# Side-chain changes at an antibody interface with a bacterial dockerin domain-containing protein

The site on this bacterial dockerin domain-containing protein posed a mixed chemical problem. Exposed valine, leucine and proline side chains lay among acidic residues and arginines, so an antibody Fv had to cover nonpolar surface while accommodating the charges beside it. All structures and binding outcomes here came from computation, not measurement.

Target sequence: MSTCPGDCDNDGQVAVHEIVRMVNVLLEVQPVEVCLAGDLCGDGRITIDEIVLAVRALLQGCPLPVSADRCAPT

Starting design: VH: EVQLVESGGGLVQPGGSLRLSCAASGFTFSYPWIHWVRQAPGKGLEWVASINPYYGDTSYADSVKGRFTISADTSKNTAYLQMNSLRAEDTAVYYCARDDYIREERGYTFITMAYWGQGTLVTVSS VL: DIQMTQSPSSLSASVGDRVTITCRASQSFRSYFAWYQQKPGKAPKLLIYSATTLQSGVPSRFSGSRSGTDFTLTISSLQPEDFATYYCQQLALNMRITFGQGTKVEIK

Modelled complex:
């Protein structure tokens, strides 16, 4: 599984416009399905932590090491 | 009333092309994804392709990637599936489906493939 | 891609029976999961989304549950109109979609 947090259009990279999408989901202006790659836990929400990971991917490139255990059971 | 109507199916020879249309009424294209799902005679459901009409993002099954192109024209409230280099194994009923979402106090909950059309038959045969 | 193994492939049951259909995902998870009903000659109809949530207009005898990578659709008291084929479906975070092979439910 590729770990490219915030790769909304699935092109293997994270760009600024994708960070903006994630913010729009966090602010509850757009539904999560516009960027499922940003919902790393699959719980229907994008959090600040997930946006920070996407910024790291923007700056460092994909893939990033992302642990599945960061997603506490809800 | 929310409806999706597929059209453009028919008989085509191997190597040929067809363009399917999915016309929507009762809602407008926006954030929810539109999908094409096919079903070969006597077989199960197979996802083909998806598009986000608002952003234009696409996703394709490996079996069709490079041969099929999904698109949407929001001004016509219609999605399309351009099928090139058709093979016998592409013979199926092709459905379009659309996600929906529910506005909540804290954002949206989306509903996968909430609406389906009745399908259009594509037959690829000599 | 995530594989969906659906079982059984077919079953026969009597009106009033409790029916259980299982899907197992090949990989873990925190993905979006749904169940669909399809009658002969008709388009599929959404029954359950988000693994456990009943779609509007679906009878309460249908329920969905999840345990790890195992997803279950239950019909608590089978009715004649429930004669159909049922499919599970998973949506991955990379926007790829996989359906189970289907379960045909026949009424004795």
């Amino acid at each position: 599984m590729s770990t490219c947090p915030g790769d909304c259009d699935n092109d293997g990279q994270v760009a600024v416009h994708e960070i903006v999408r994630m913010v729009n989901v966090l602010l509850e202006v757009q539904p999560v399905e516009v960027c499922l790659a940003g919902d790393l836990c699959g719980d229907g929400r994008i959090t600040i932590d997930e946006i920070v990971l996407a910024v790291r991917a923007l700056l460092q490139g994909c893939p990033l090491p992302v642990s599945a255990d960061r997603c506490a059971p809800t | 009333e929310v409806q999706l109507v597929e059209s453009g199916g028919g008989l085509v020879q191997p190597g040929g092309s067809l363009r399917l249309s999915c016309a929507a009424s009762g809602f407008t294209f926006s954030y929810p994804w539109i999908h094409w799902v096919r079903q070969a005679p006597g077989k199960g459901l197979e996802w083909v392709a998806s598009i986000n009409p608002y952003y234009g993002d696409t996703s394709y099954a490996d079996s069709v990637k490079g041969r099929f192109t999904i698109s949407a024209d929001t001004s016509k409230n219609t999605a399309y599936l351009q099928m090139n280099s058709l093979r016998a194994e592409d013979t199926a009923v092709y459905y379009c489906a659309r996600d929906d979402y529910i506005r909540e106090e804290r954002g949206y909950t989306f509903i996968t493939m909430a609406y389906w059309g009745q399908g259009t038959l594509v037959t690829v045969s000599s | 891609d995530i594989q969906m193994t659906q079982s059984p492939s077919s079953l026969s049951a009597s009106v009033g029976d409790r029916v259980t259909i299982t899907c197992r995902a090949s990989q873990s998870f925190r993905s979006y999961f749904a169940w669909y009903q399809q009658k002969p000659g008709k388009a599929p109809k959404l029954l359950i989304y988000s693994a456990t949530t009943l779609q509007s207009g679906v009878p309460s005898r249908f329920s969905g549950s999840r345990s790890g990578t195992d997803f279950t659709l239950t019909i608590s008291s089978l009715q004649p109109e429930d004669f159909a084929t049922y499919y599970c479906q998973q949506l991955a975070l990379n926007m790829r979609i996989t359906f189970g092979q289907g379960t045909k439910v026949e009424i004795k």

HC and LC mark the binder's heavy and light chains, each numbered sequentially rather than by an antibody scheme. Every variant was compared with the working design, the best so far, which was initially the starting design.

## Variant 1

HC Tyr55Arg with LC Ser31Asp/Leu91Phe was predicted to bind far worse than the working design. HC Tyr55 had rested against target Arg21 and Val34 and hydrogen-bonded to Gln30. LC Leu91 had contacted target Leu36, while LC Ser31 had grazed target Gly42. No reliable pose emerged. Repulsion between the new arginine and target Arg21 was plausible, but no change was tested alone.

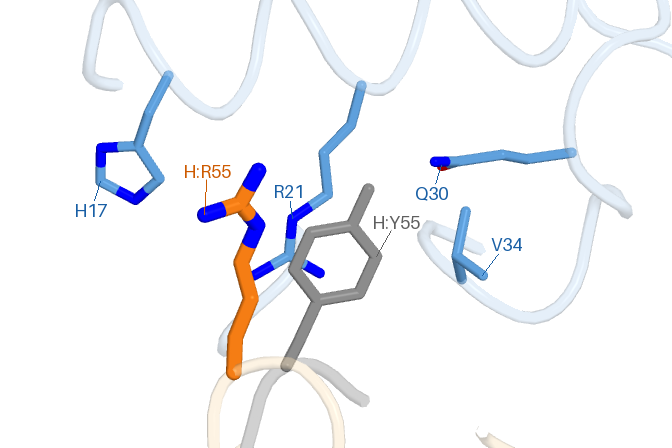
HC Tyr55Arg overlaid on the earlier pose, with the old side chain gray, the new one orange, and target His17, Arg21, Gln30 and Val34 blue. Throughout, dashed lines are the polar contacts of just the one model drawn; some don't hold up in repeat predictions, and the text doesn't count them.

## Variant 2

Applied to the working design, HC Tyr108Arg with LC Met95Ile strongly disfavored predicted binding. HC Tyr108 had covered target Gln30 and Pro31, and LC Met95 had met target Leu36. The variant could not be placed confidently, so the contacts did not reveal whether the added charge or the branched isoleucine mattered.

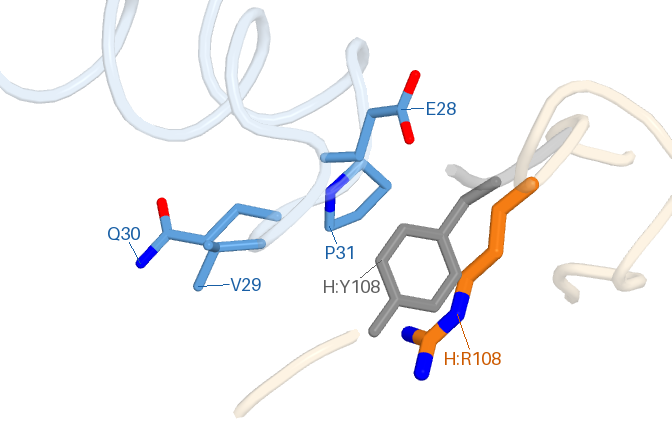
HC Tyr108Arg overlaid on the earlier pose near target Gln30 and Pro31.

## Variant 3

HC Tyr31Val with LC Met95Trp pushed modelled binding downward. HC Tyr31 had spanned target Gln30, Pro31 and Val34. The new pose was uncertain, but valine may have covered too little of that patch, or tryptophan may have crowded target Leu36, methionine's former partner.

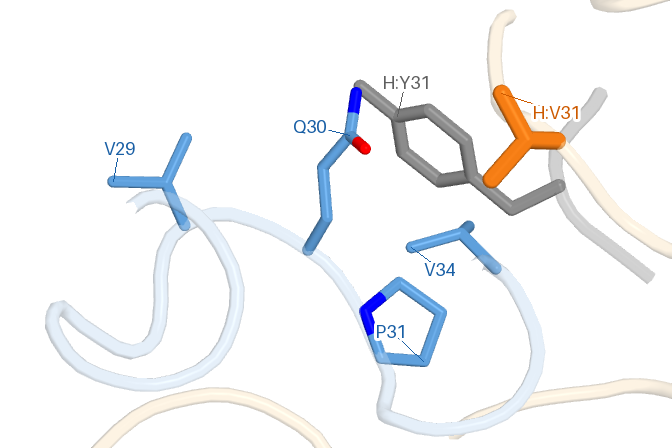
HC Tyr31Val beside target Gln30, Pro31 and Val34.

## Variant 4

According to the prediction, LC Ser31Lys/Tyr32Lys made the binder much worse at holding the target. LC Tyr32 had lain against target Leu36 and Gly42 and hydrogen-bonded to Asp39, whereas LC Ser31 had been peripheral. No dependable pose resulted. Although lysine could complement the nearby acids, it probably replaced the ring's packing poorly.

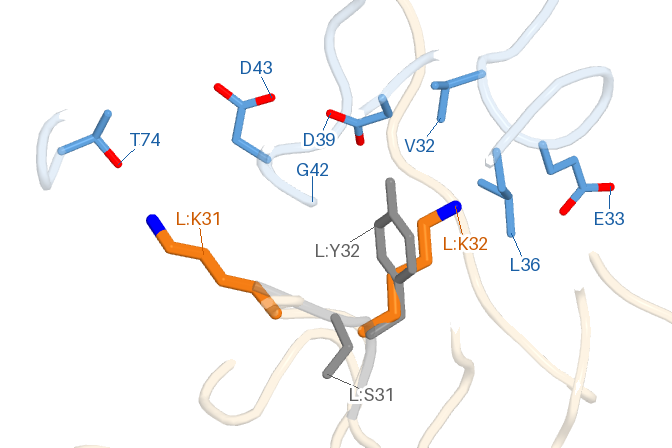
LC Ser31Lys/Tyr32Lys overlaid on the earlier pose near target Leu36, Asp39 and Gly42.

## Variant 5

Within the binder, HC Tyr55Arg/Asp99Thr sharply decreased computed affinity. HC Asp99 had sat against the like-charged target Glu33. The complex was not confidently modelled, but any relief from removing that acid was presumably outweighed, perhaps by again replacing tyrosine with arginine beside target Arg21.

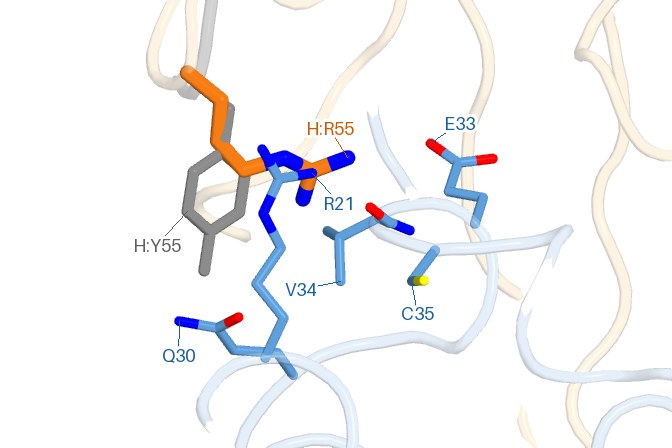
HC Tyr55Arg overlaid on the earlier pose near target Arg21, Gln30 and Val34.

## Variant 6

Compared with the working design, HC Phe110Ser with LC Arg30Ile was judged worse in predicted binding. HC Phe110 had covered target Val32, Glu33 and Leu36. LC Arg30 had contacted target Cys41 and Cys71, hydrogen-bonding to the latter's backbone. The new contacts were uncertain, but serine offers little nonpolar surface and isoleucine's side chain cannot donate a hydrogen bond.

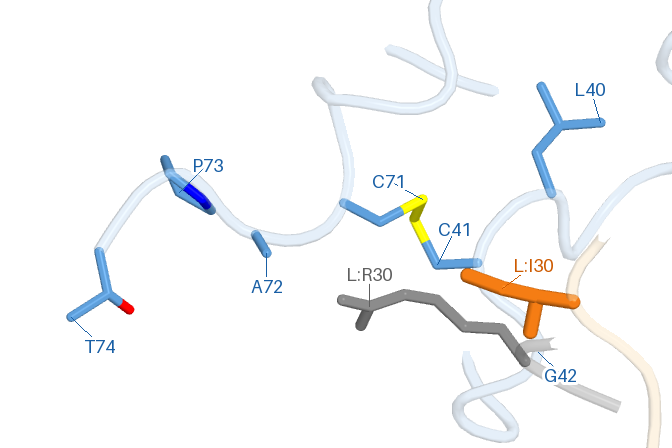
LC Arg30Ile beside target Cys41 and Cys71.

## Variant 7

HC Asp57Lys/Phe110His heavily disfavored modelled binding. HC Asp57 had formed a salt bridge with target Arg21, despite lying close to target Asp9. Without a trustworthy pose, the cause could only be inferred: lysine would turn that bridge into a repulsion, and histidine would put a more polar ring against target Val32 and Leu36.

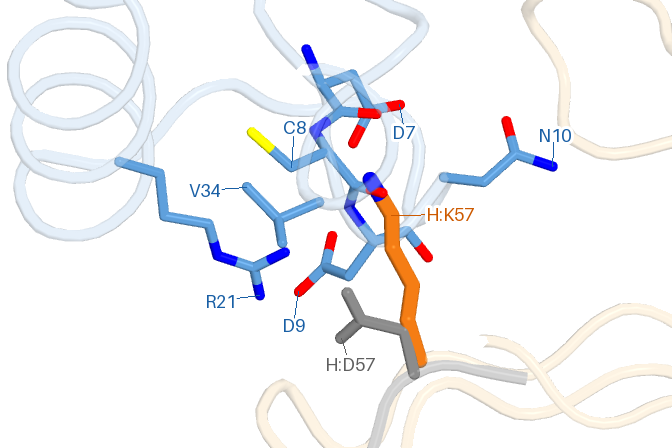
HC Asp57Lys overlaid on the earlier pose near target Asp9 and Arg21.

## Variant 8

HC Tyr55Arg with LC Tyr32Ser drove predicted binding steeply downward. Both tyrosines had combined packing with a hydrogen bond, to target Gln30 and Asp39 respectively. No convincing pose was found, consistent with the loss of an aromatic anchor from each chain.

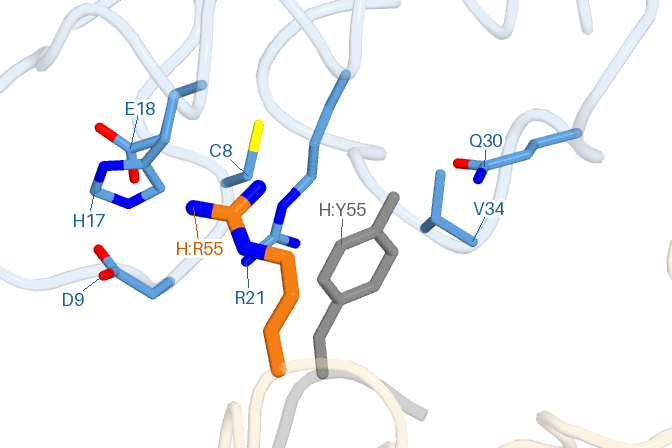
HC Tyr55Arg overlaid on the earlier pose near target Asp9, Arg21, Gln30 and Val34.

## Variant 9

By the prediction, HC Tyr55Asp/Glu104Tyr left the binder far less able to hold the target. HC Glu104 had made no steady contact, and the new pose was unresolved. Aspartate might have paired with target Arg21, so the result suggested that HC position 55 needed more than a compatible charge, although the added tyrosine could also have contributed.

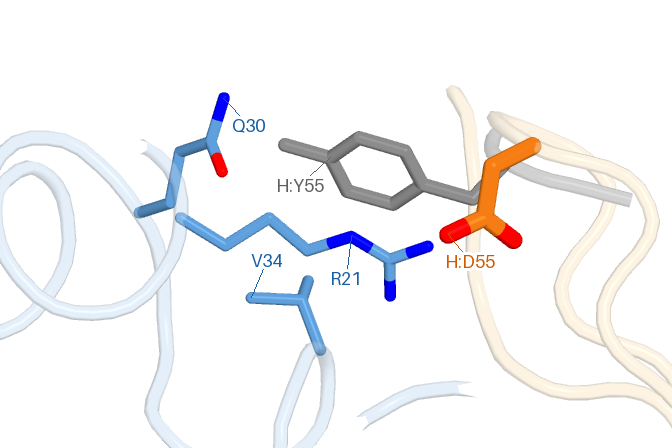
HC Tyr55Asp overlaid on the earlier pose near target Arg21, Gln30 and Val34.

## Variant 10

HC Tyr31Thr/Tyr108Leu left computed affinity about the same and was not adopted. HC Leu108 kept tyrosine's contacts with target Gln30 and Pro31. HC Thr31 gave up its predecessor's packing and only brushed target Gln30 and Glu33, while HC Tyr55 lost its hydrogen bond to target Gln30. Neither replaced ring appeared essential.

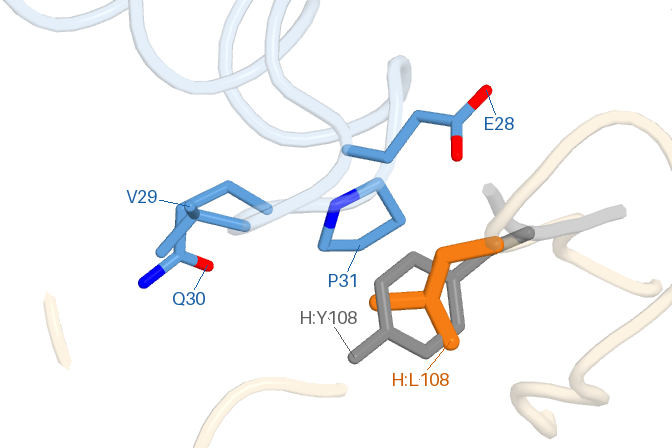
HC Tyr108Leu beside target Gln30 and Pro31.

## Variant 11

Set against the working design, HC Tyr55Pro/Phe110Pro was predicted to bind far worse. The changes removed the rings covering target Arg21 and Val34 and target Val32 and Leu36, and no credible pose remained. Proline's constrained backbone may also have distorted either loop.

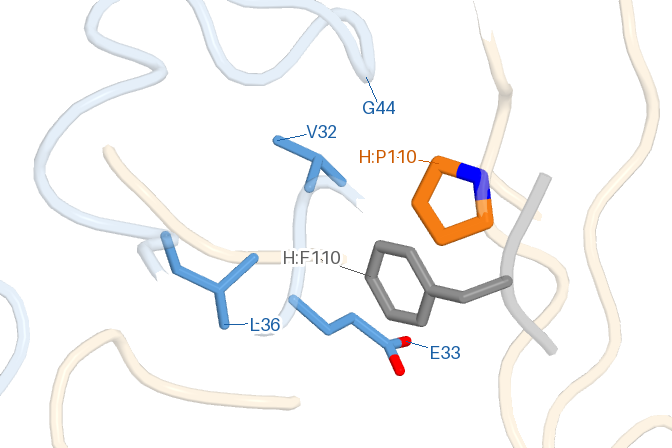
HC Phe110Pro beside target Val32, Glu33 and Leu36.

## Variant 12

Applied to the working design, HC Asp99Asn/Tyr108Pro favored predicted binding. HC Asn99 stayed against target Glu33, replacing a like-charge encounter with a hydrogen bond. HC Pro108 contacted target Glu28 instead of Gln30 and Pro31. An amide preserves aspartate's size while offering a donor to the carboxylate, a plausible source of the gain, though proline's share was not isolated. Both changes were carried forward.

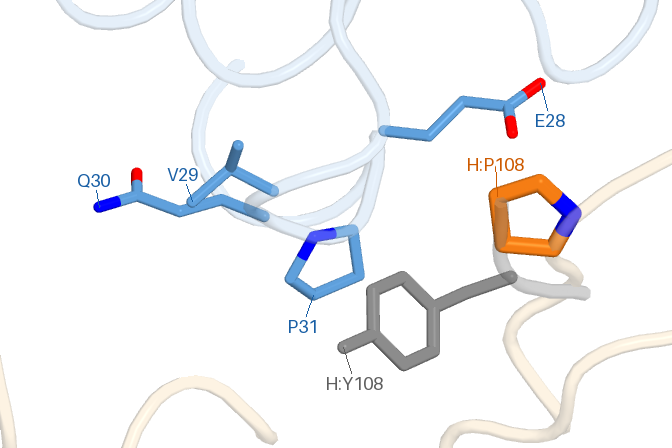
HC Tyr108Pro beside target Glu28, Gln30 and Pro31.

## Variant 13

LC Arg30Ser/Tyr32Arg pushed modelled binding far downward. LC Arg32 formed a salt bridge with target Asp39 but lost tyrosine's packing against target Leu36 and Gly42. LC Ser30 merely skimmed target Cys41 and Gly42, where arginine had rested against Cys41 and Cys71. The new charge pair apparently could not repay the lost packing.

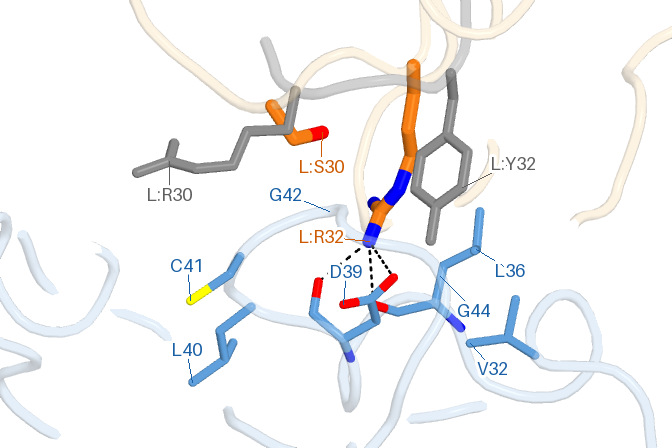
LC Arg30Ser/Tyr32Arg beside target Leu36, Asp39, Cys41 and Gly42.

## Variant 14

According to the prediction, HC Tyr55Asn/Tyr101Asn/Gly107Ser made the binder much worse at holding the target. HC Tyr55 had covered target Arg21, Gln30 and Val34, HC Tyr101 had met target Pro31, and HC Gly107 had grazed target Glu28 and Arg45. The variant's placement was unreliable, but losing both rings, or glycine's flexibility, could have been responsible.

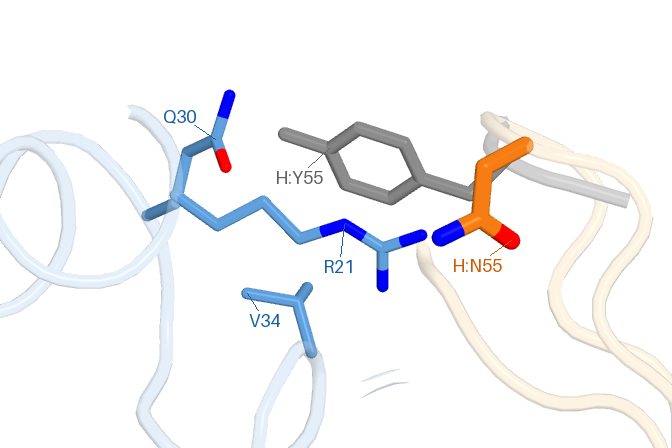
HC Tyr55Asn overlaid on the earlier pose near target Arg21, Gln30 and Val34.

## Variant 15

Within the binder, LC Arg30Tyr/Ser31Gln increased computed affinity. LC Tyr30 retained the contacts with target Cys41 and Cys71, while LC Gln31 lost serine's marginal contact with target Gly42. Elsewhere, HC Arg106 no longer lay near the like-charged target Arg45. That relief, or an aromatic face against nonpolar cysteines, may have helped. Both changes entered the working design.

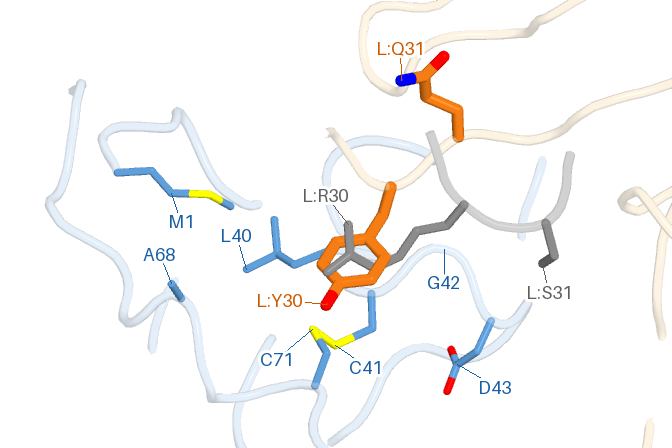
LC Arg30Tyr/Ser31Gln beside target Cys41, Gly42 and Cys71.

## Variant 16

HC Trp33Lys/Tyr54Gln was predicted to bind worse than the working design. HC Lys33 still touched target Glu33 but lacked tryptophan's hydrogen bonds and formed no salt bridge. HC position 54 remained marginal at target Gln30. Elsewhere, HC Tyr55 lost target Gln30, HC Tyr31 lost target Val34, and HC Arg106 again approached target Arg45. These shifts seemingly outweighed new packing and a hydrogen bond between HC Tyr101 and target Glu33.

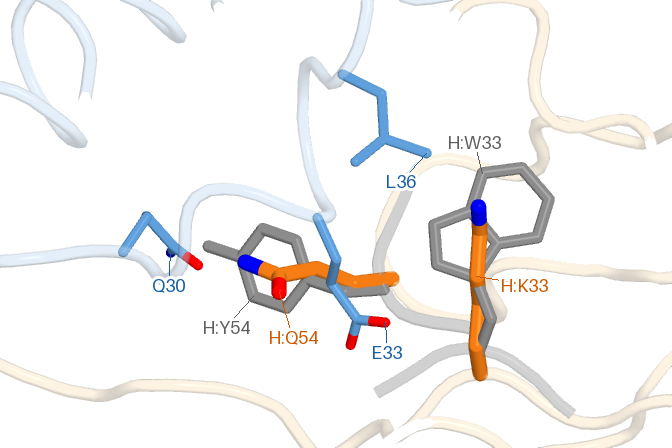
HC Trp33Lys/Tyr54Gln beside target Gln30, Glu33 and Leu36.

## Variant 17

Applied to the working design, HC Asp100Asn with LC Gln31Ser/Leu93Tyr favored predicted binding. LC Leu93 had contacted target Leu36 and Leu40 and shared a backbone hydrogen bond with Ala37; tyrosine instead lay against target Ala37. The restored LC Ser31 grazed target Gly42, and HC Asn100, like aspartate, scarcely reached target Glu33. Removing negative charge there may have helped, but these contacts did not clearly explain the gain. All three changes were kept.

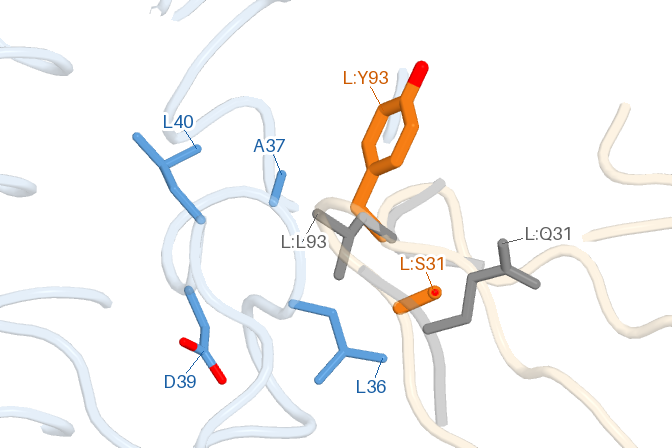
LC Gln31Ser/Leu93Tyr beside target Leu36, Ala37, Asp39 and Leu40.

## The final design and the target's preferences

Variant 17 was the best overall, with far better predicted binding than the start. Its net changes were HC Asp99Asn/Asp100Asn/Tyr108Pro and LC Arg30Tyr/Leu93Tyr.

Final design: VH: EVQLVESGGGLVQPGGSLRLSCAASGFTFSYPWIHWVRQAPGKGLEWVASINPYYGDTSYADSVKGRFTISADTSKNTAYLQMNSLRAEDTAVYYCARNNYIREERGPTFITMAYWGQGTLVTVSS VL: DIQMTQSPSSLSASVGDRVTITCRASQSFYSYFAWYQQKPGKAPKLLIYSATTLQSGVPSRFSGSRSGTDFTLTISSLQPEDFATYYCQQLAYNMRITFGQGTKVEIK

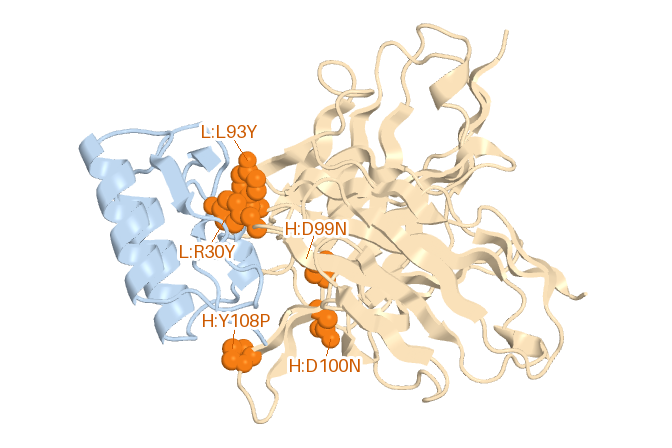
The final complex, with the target pale blue, the binder pale orange and side chains differing from the start as orange spheres.

In the confidently modelled final interface, LC Tyr30 had shifted onto target Thr3, Ala37, Asp39 and Leu40, hydrogen-bonding with the backbones of Ala37 and Leu40. The backbones of HC Arg106 and Pro108 hydrogen-bonded to target Arg45.

The predictions favored aromatic residues that both packed and hydrogen-bonded: HC Trp33 at target Glu33, HC Tyr55 at target Arg21 and Gln30, and LC Tyr30 and Tyr32 around target Asp39. They also favored nonpolar cover of target Leu36 by HC Phe110 and LC Leu91 and Met95, an acid at HC position 57 facing target Arg21, and neutral amides at HC positions 99 and 100 near target Glu33. HC position 108 accepted leucine or proline.

They disfavored replacing HC Trp33, Tyr55 or Phe110, or LC Tyr32, with charged or smaller residues, even where a complementary target charge lay nearby. Because every variant combined changes, these preferences for individual positions remained inferences.